The starting design was a 115-residue nanobody (VHH) against a type II toxin-antitoxin RelE/ParE family toxin from Pseudomonadota.

Target sequence: MSVFKTKLFHDWQKKEDIPDKSLCSAIDEMSRGLIDANLGGGLVKKRIARPGAGKSSGFRTLLATNKNDKWFFVYGFAKNDRDNIENQEIQALKKLAAVLLGMDVIAINKLLADKELKEICKYEK

Starting nanobody: QVQLQESGGGLVQAGGSLRLSCAVSGISISDTIGYWYRQAPGKQRELVAIILEFGITSYADSAKGRFTISRDNTKNTVYLQMDNLKPEDTAVYYCNALDAGGSYWGQGTQVTVSS

Predicted starting complex, target first:
């Protein structure tokens, strides 16, 4: 199983102080079928709990996934900042999902080397 | 301080073209989602075009095939090329950039399309 973040998602995640451990826990949940919404085109939504948050909490994340061995975090926002995502944004993110899920290993490795992607949730056996 | 400044609007005859520019300072547009919105008098603001990572773009139905969003990372500028303009495209056009720190808006540029 391979889990990635886009650069945009990584920068947002760092700004919001979300640890990679929270993202990896969400991947474990989603691999068991616990997703918050299936938006089609390989795009899924998952809520991440805000650590130590008061009444207003929760992050929404969007992922590109084949629901098997490939997971890409592509977008995130705090629920306080936005109620929802525009339809045109969803359509753009579905196009991004198609590109990411269609990449072979050579293309993925190039994006990792260029720091346009970052791999996380590497499991020890 | 983040600033977005639109330019390139004006008066144009139907069928004509305009290129809008959004000069950005204080953040790198390569690290953002770029948007163009427009608002006609008495109407709600509508999303016209999006540009995000890896050159992915999307358009409102009213803009498809006529408008092209692009950006130049070396000039830190987002563009909207508008071709085959129609009177119903008359509006104030706003650029918007979303990065990790928030959402930032320009003050708008007027586009007027005469019949």
């Amino acid at each position: 199983m391979s889990v990635f973040k886009t650069k945009l998602f990584h920068d947002w995640q760092k700004k919001e102080d979300i640890p990679d451990k929270s993202l990896c826990s969400a991947i474990d949940e989603m691999s068991r079928g616990l997703i918050d919404a299936n938006l089609g085109g390989g795009l899924v939504k998952k809520r991440i709990a805000r650590p130590g948050a008061g009444k207003s909490s929760g992050f929404r994340t969007l992922l590109a996934t084949n629901k098997n061995d490939k997971w890409f975090f592509v977008y995130g926002f705090a629920k306080n900042d936005r109620d929802n995502i525009e339809n045109q944004e969803i359509q753009a993110l579905k196009k991004l999902a198609a590109v990411l899920l269609g990449m072979d290993v050579i293309a993925i490795n190039k994006l990792l080397a260029d720091k346009e992607l970052k791999e996380i949730c590497k499991y020890e056996k | 301080q983040v600033q977005l400044q639109e330019s390139g609007g004006g008066l144009v005859q139907a069928g004509g073209s305009l290129r809008l520019s959004c000069a950005v300072s204080g953040i790198s547009i390569s690290d953002t989602i770029g948007y163009w919105y427009r608002q006609a008098p008495g109407k709600q603001r509508e999303l016209v075009a999006i540009i995000l990572e890896f050159g992915i773009t999307s358009y409102a139905d009213s803009a498809k095939g006529r408008f092209t969003i692009s950006r130049d990372n070396t000039k830190n500028t987002v563009y909207l090329q508008m071709d085959n303009l129609k009177p119903e495209d008359t509006a104030v056009y706003y650029c918007n950039a979303l990065d990790a720190g928030g959402s930032y808006w320009g003050q708008g540029t007027q586009v007027t399309v005469s019949s």

Every structure here was computed, and every outcome came from comparing predicted interfaces rather than from measurement. Residues are numbered sequentially along each chain, not by an antibody scheme.

CDR2 supplied much of the interface. Its I50, L52, I56 and S58 lay along the target helix spanning Q88 to L96, while E53 hydrogen-bonded to target T6 and the backbone of K7 and L8. From the other loops, binder I33 and L98 met target Y75, and binder D31 and A100 sat near target D11.

## Design 1: position 56

With I to Y at position 56, predicted binding weakened sharply. I56 had rested against target A92, K95 and L96, and the variant could not be placed reliably. The aromatic ring may have been too bulky against the helix.

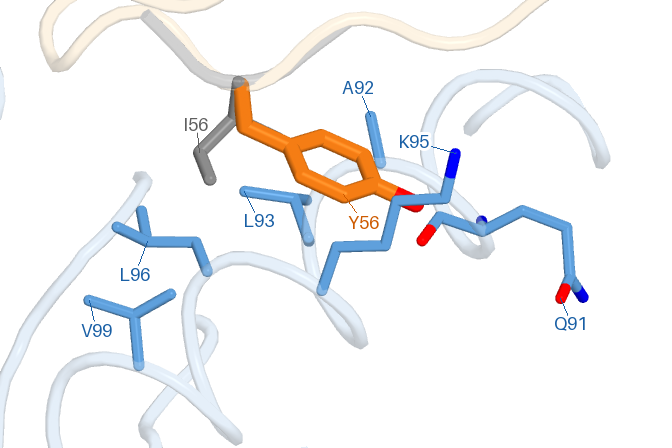
I to Y at position 56, overlaid on the earlier pose, with the old side chain gray, the new one orange and target residues including A92, K95 and L96 blue. Dashes in these pictures mark polar contacts in a single prediction; only those that persist from model to model count as bonds in the text.

## Design 2: positions 56 and 98

With I to A at position 56 and L to G at position 98, the modelled hold loosened greatly. No dependable pose emerged. Both substitutions stripped away hydrophobic surface, facing the target helix and Y75 respectively, so either could have been responsible.

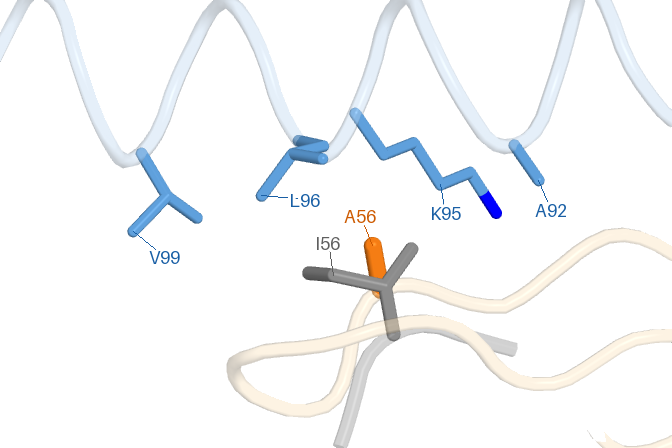
I to A at position 56, beside target A92, K95, L96 and V99.

## Design 3: positions 31 and 100

The binder with D to E at position 31 and A to Y at position 100 was a weaker predicted hit than the working design. E31 kept both the salt bridge to target K7 and the like-charge encounter with D11. Y100 reached beyond target D11 to W12 and K15, while binder I56 traded target A92 for V99. The wider reach brought no net benefit.

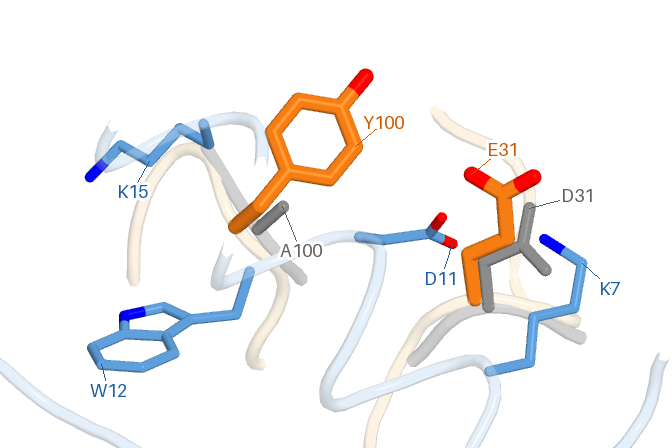
D to E at position 31 and A to Y at position 100, with target K7, D11, W12 and K15.

## Design 4: position 100

For this binder, A to I at position 100 hindered predicted binding. I100 added packing and a backbone hydrogen bond with target K15, but binder L98 lost target Y75 and I56 lost target A92. Extra bulk here may have nudged existing contacts apart.

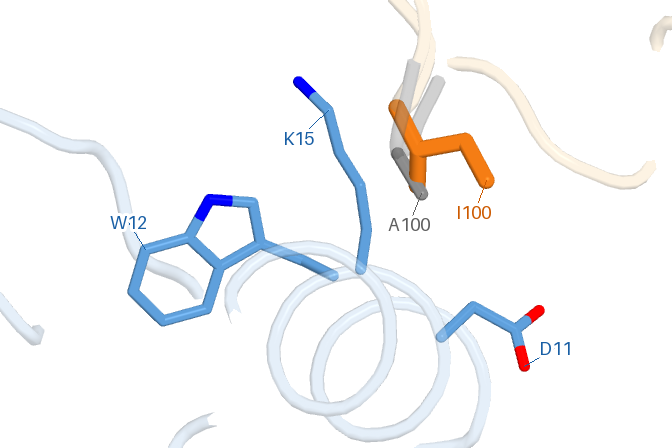
A to I at position 100, near target D11, W12 and K15.

## Design 5: position 33

Carrying I to P at position 33, the binder was expected to attach far less firmly. I33 had nestled against target L8 and Y75, whereas the variant found no convincing placement. Proline probably sacrificed that packing and constrained the CDR1 backbone.

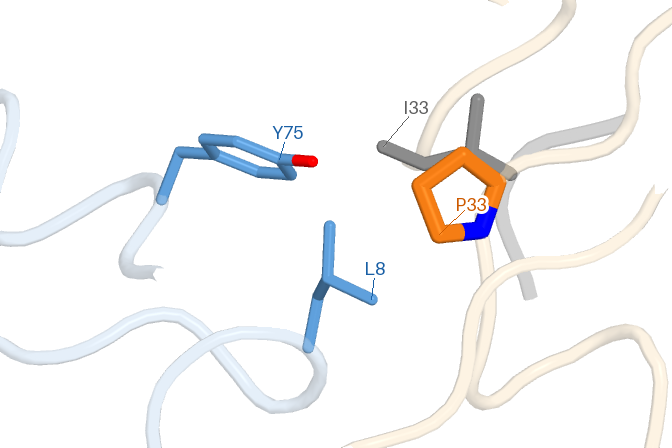
I to P at position 33, with target L8 and Y75.

## Design 6: positions 35 and 98

The variant with Y to M at position 35 and L to Y at position 98 was a much weaker predicted binder. Its pose was uncertain. Methionine lacks the hydroxyl available to Y35 for hydrogen bonding with target E89, and Y98 may have crowded target Y75, but the effects could not be separated.

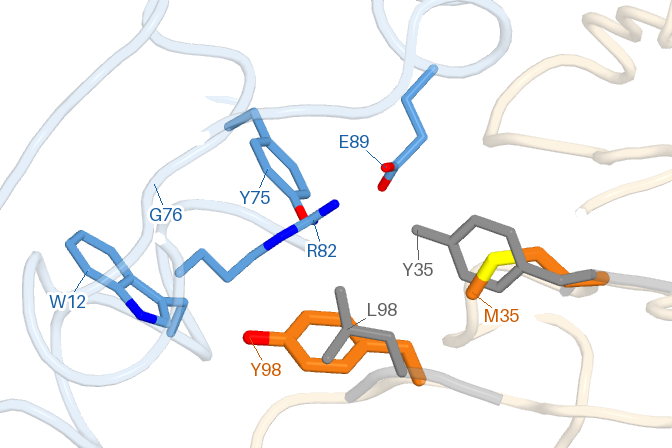
Y to M at position 35 and L to Y at position 98, near target W12, Y75 and E89.

## Design 7: positions 29 and 54

With I to V at position 29 and F to L at position 54, predicted binding improved. Position 29 made no consistent target contact either way, and L54 touched target L96, L111 and E116 just as F54 had. Binder A100 gained target W12, while I56 lost target A92. These contacts did not clearly explain the gain. Both substitutions entered the working design.

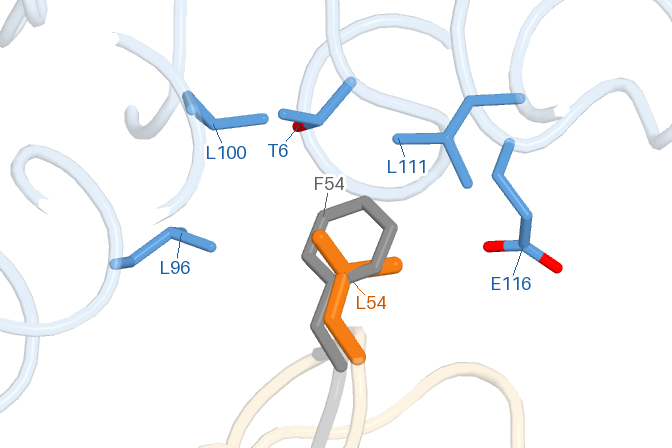
F to L at position 54, among target L96, L111 and E116.

## Design 8: position 101

With G to D at position 101 present, the modelled hold stayed about the same. G101 had only grazed target K15, whereas D101 formed a salt bridge with it, and binder Y37 gained a hydrogen bond to target E86. The cost of shedding water may have offset these polar gains. G101 was retained.

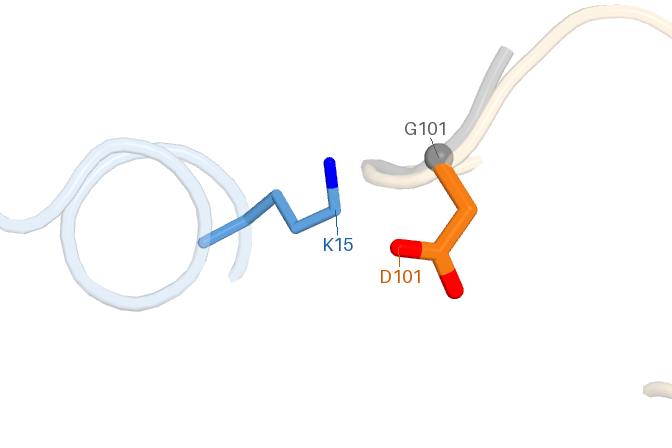
G to D at position 101, next to target K15.

## Design 9: positions 53 and 101

The binder with E to S at position 53 and G to N at position 101 was a far weaker predicted hit. S53 merely brushed target E116, losing the hydrogen bonds to T6 and the K7 and L8 backbone. N101 gained one to target K15. A carboxylate suits the exposed backbone NH groups at the start of a helix, so losing E53 was the likelier cause.

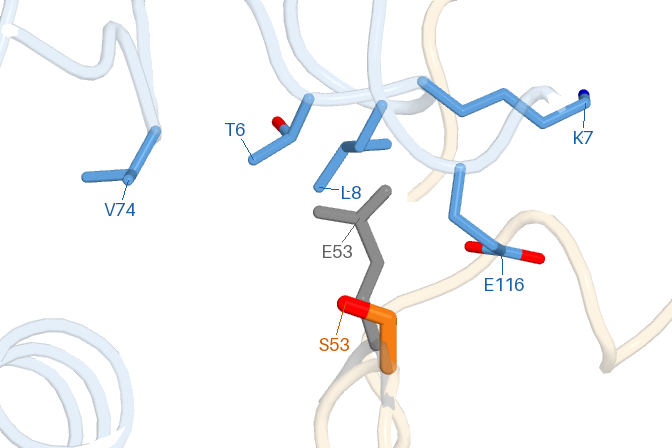
E to S at position 53, with target T6, K7, L8 and E116.

## Design 10: positions 50 and 54

Together, I to K at position 50 and L to Y at position 54 severely hindered predicted binding. The complex had no trustworthy pose. I50 had covered target Q88, E89 and A92, and L54 had met L96, L111 and E116. Partly burying a lysine may have been costly despite the nearby E89.

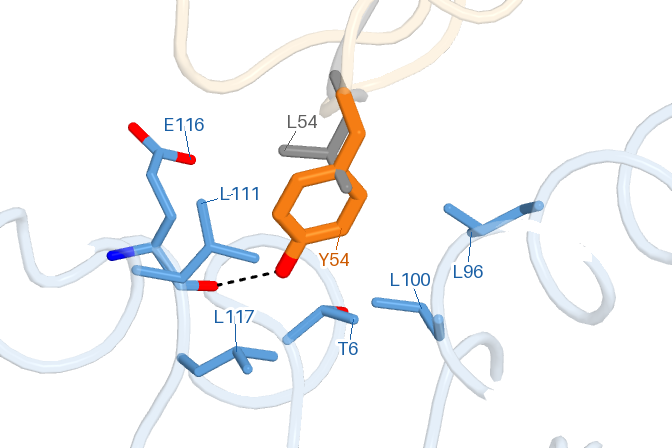
L to Y at position 54, near target L96, L111 and E116.

## Design 11: position 52

Carrying L to K at position 52, the binder was predicted to attach much less firmly. L52 had contacted target A92, L93 and L96, but K52 kept only L93. Neighbouring E53 also lost its hydrogen bonds to the target backbone. A charge on this hydrophobic patch apparently disturbed the adjacent anchor too.

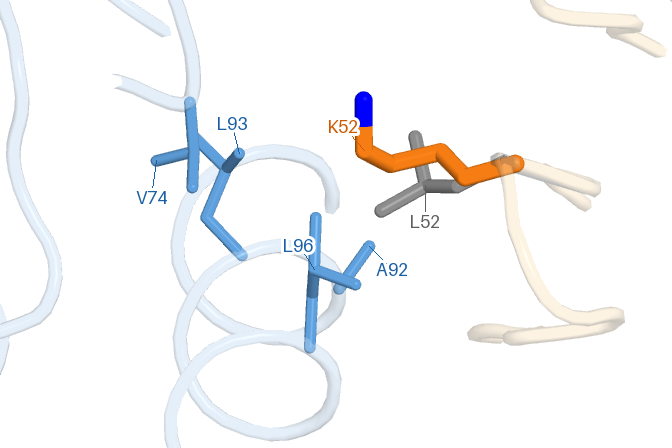
L to K at position 52, facing target A92, L93 and L96.

## Design 12: position 58

Set against the working design, the variant with S to N at position 58 was a stronger predicted binder. S58 had simply leaned on target A92. N58 kept that contact and hydrogen-bonded to target K95 and the Q88 backbone, probably because its amide reached farther than serine's hydroxyl. It was carried forward.

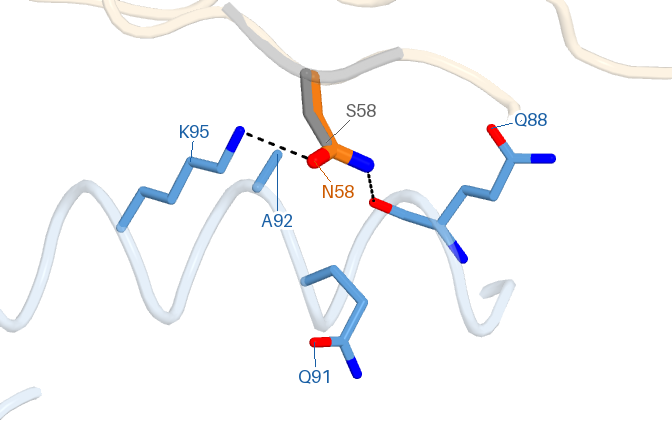
S to N at position 58, alongside target Q88, Q91, A92 and K95.

## Design 13: positions 53 and 58

With E to G at position 53 and N to R at position 58, predicted binding fell steeply. No reliable pose remained. Glycine removed the carboxylate that had gripped target T6 through L8, and arginine may have been repelled by target K95, formerly a hydrogen-bond partner. Either could have contributed.

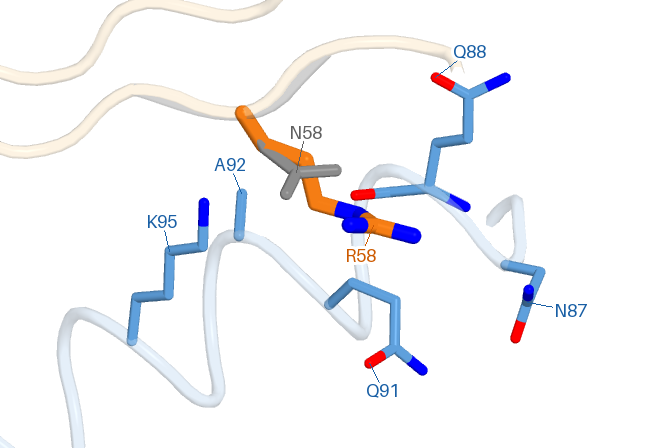
N to R at position 58, overlaid on the earlier pose near target Q88, A92 and K95.

## Design 14: positions 31 and 100

Given D to Y at position 31 and A to G at position 100, the modelled hold tightened. Y31 lay against target K7, giving up the salt bridge but removing a negative charge near target D11. A100 had pressed on D11, whereas G100 only skimmed it and its neighbours. Less repulsion, less crowding or both may have helped, and the pair joined the working design.

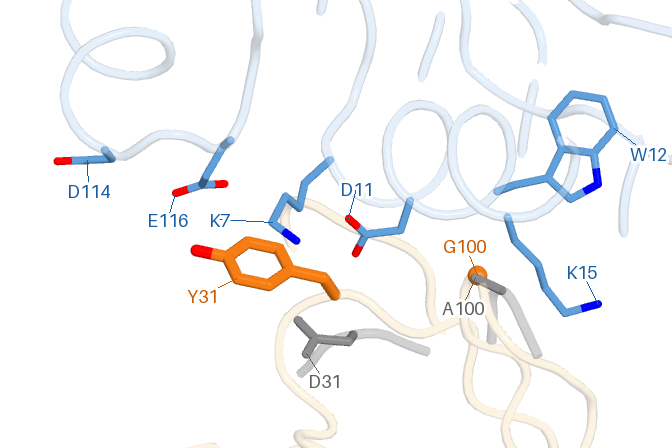
D to Y at position 31 and A to G at position 100, with target K7, D11, W12 and K15.

## Design 15: position 33

The binder with I to L at position 33 was a far weaker predicted hit. L33 still touched target L8 and Y75, although binder L47 lost a backbone hydrogen bond to target Q88. That scarcely explained so large a drop, though isoleucine's beta-branched shape may have mattered.

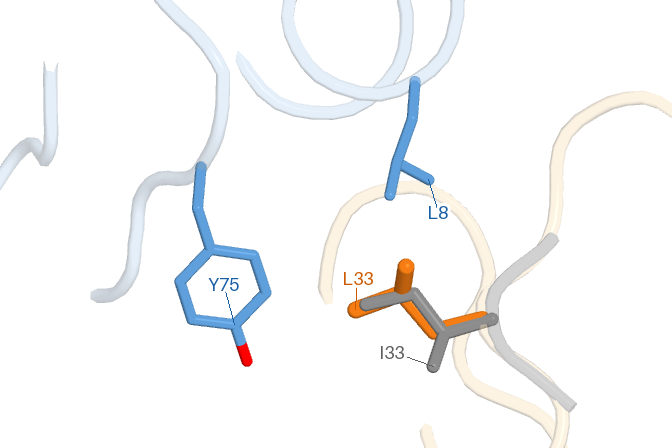
I to L at position 33, against target L8 and Y75.

## Design 16: position 54

On its own, L to Y at position 54 was roughly neutral for predicted binding. Y54 kept target L96 and L111, added contact with T6 and E116, and hydrogen-bonded to the E116 backbone, without a net gain. L54 stayed. This tolerance pointed toward K50 as the problem in design 10, although the backgrounds differed.

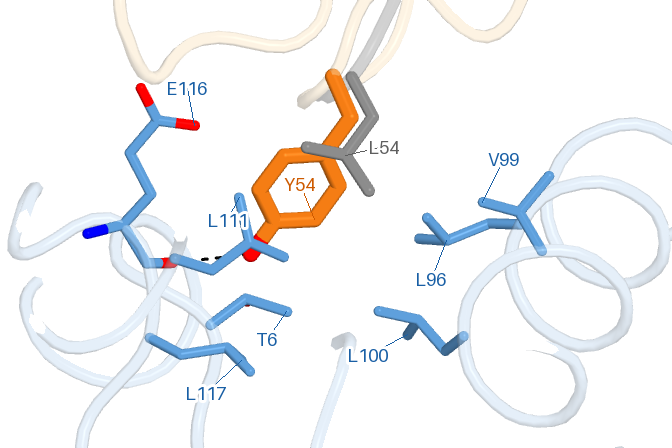
L to Y at position 54, among target T6, L96, L111 and E116.

## The final design and what the target wants

Design 14 was the best overall, with much better predicted binding than the start. It carried V29, Y31, L54, N58 and G100.

Final nanobody: QVQLQESGGGLVQAGGSLRLSCAVSGISVSYTIGYWYRQAPGKQRELVAIILELGITNYADSAKGRFTISRDNTKNTVYLQMDNLKPEDTAVYYCNALDGGGSYWGQGTQVTVSS

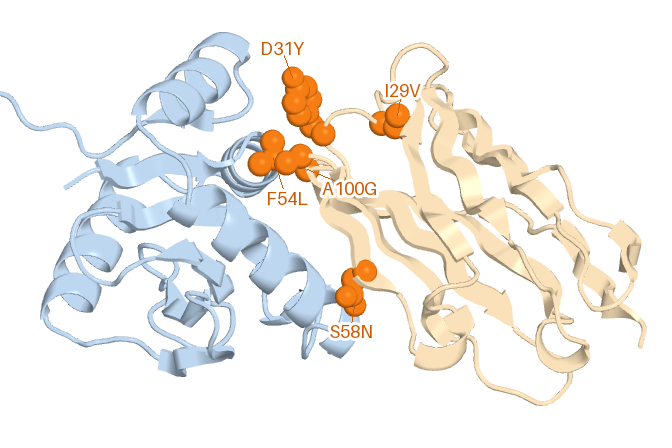
The final complex, with the target pale blue, the binder pale orange and side chains that differ from the start as orange spheres.

The predictions favored aliphatic binder residues at positions 50, 52 and 56 along the target helix, and isoleucine at 33 against target L8 and Y75. Around that core they favored polar side chains that reached the target backbone, namely glutamate at 53 and asparagine at 58. Binder Y35 and L98 looked worth keeping, although they were only changed in double substitutions. Position 54 accepted leucine or tyrosine. Near target D11, the preference was for tyrosine at 31 together with glycine at 100.

The predictions argued against lysine in the hydrophobic core, tyrosine at 56, a shortened side chain at 53 and bulk at 100. Extra contacts with target K15 never came with an improvement, so the favored approach was to preserve the existing packing and add hydrogen bonds within its reach.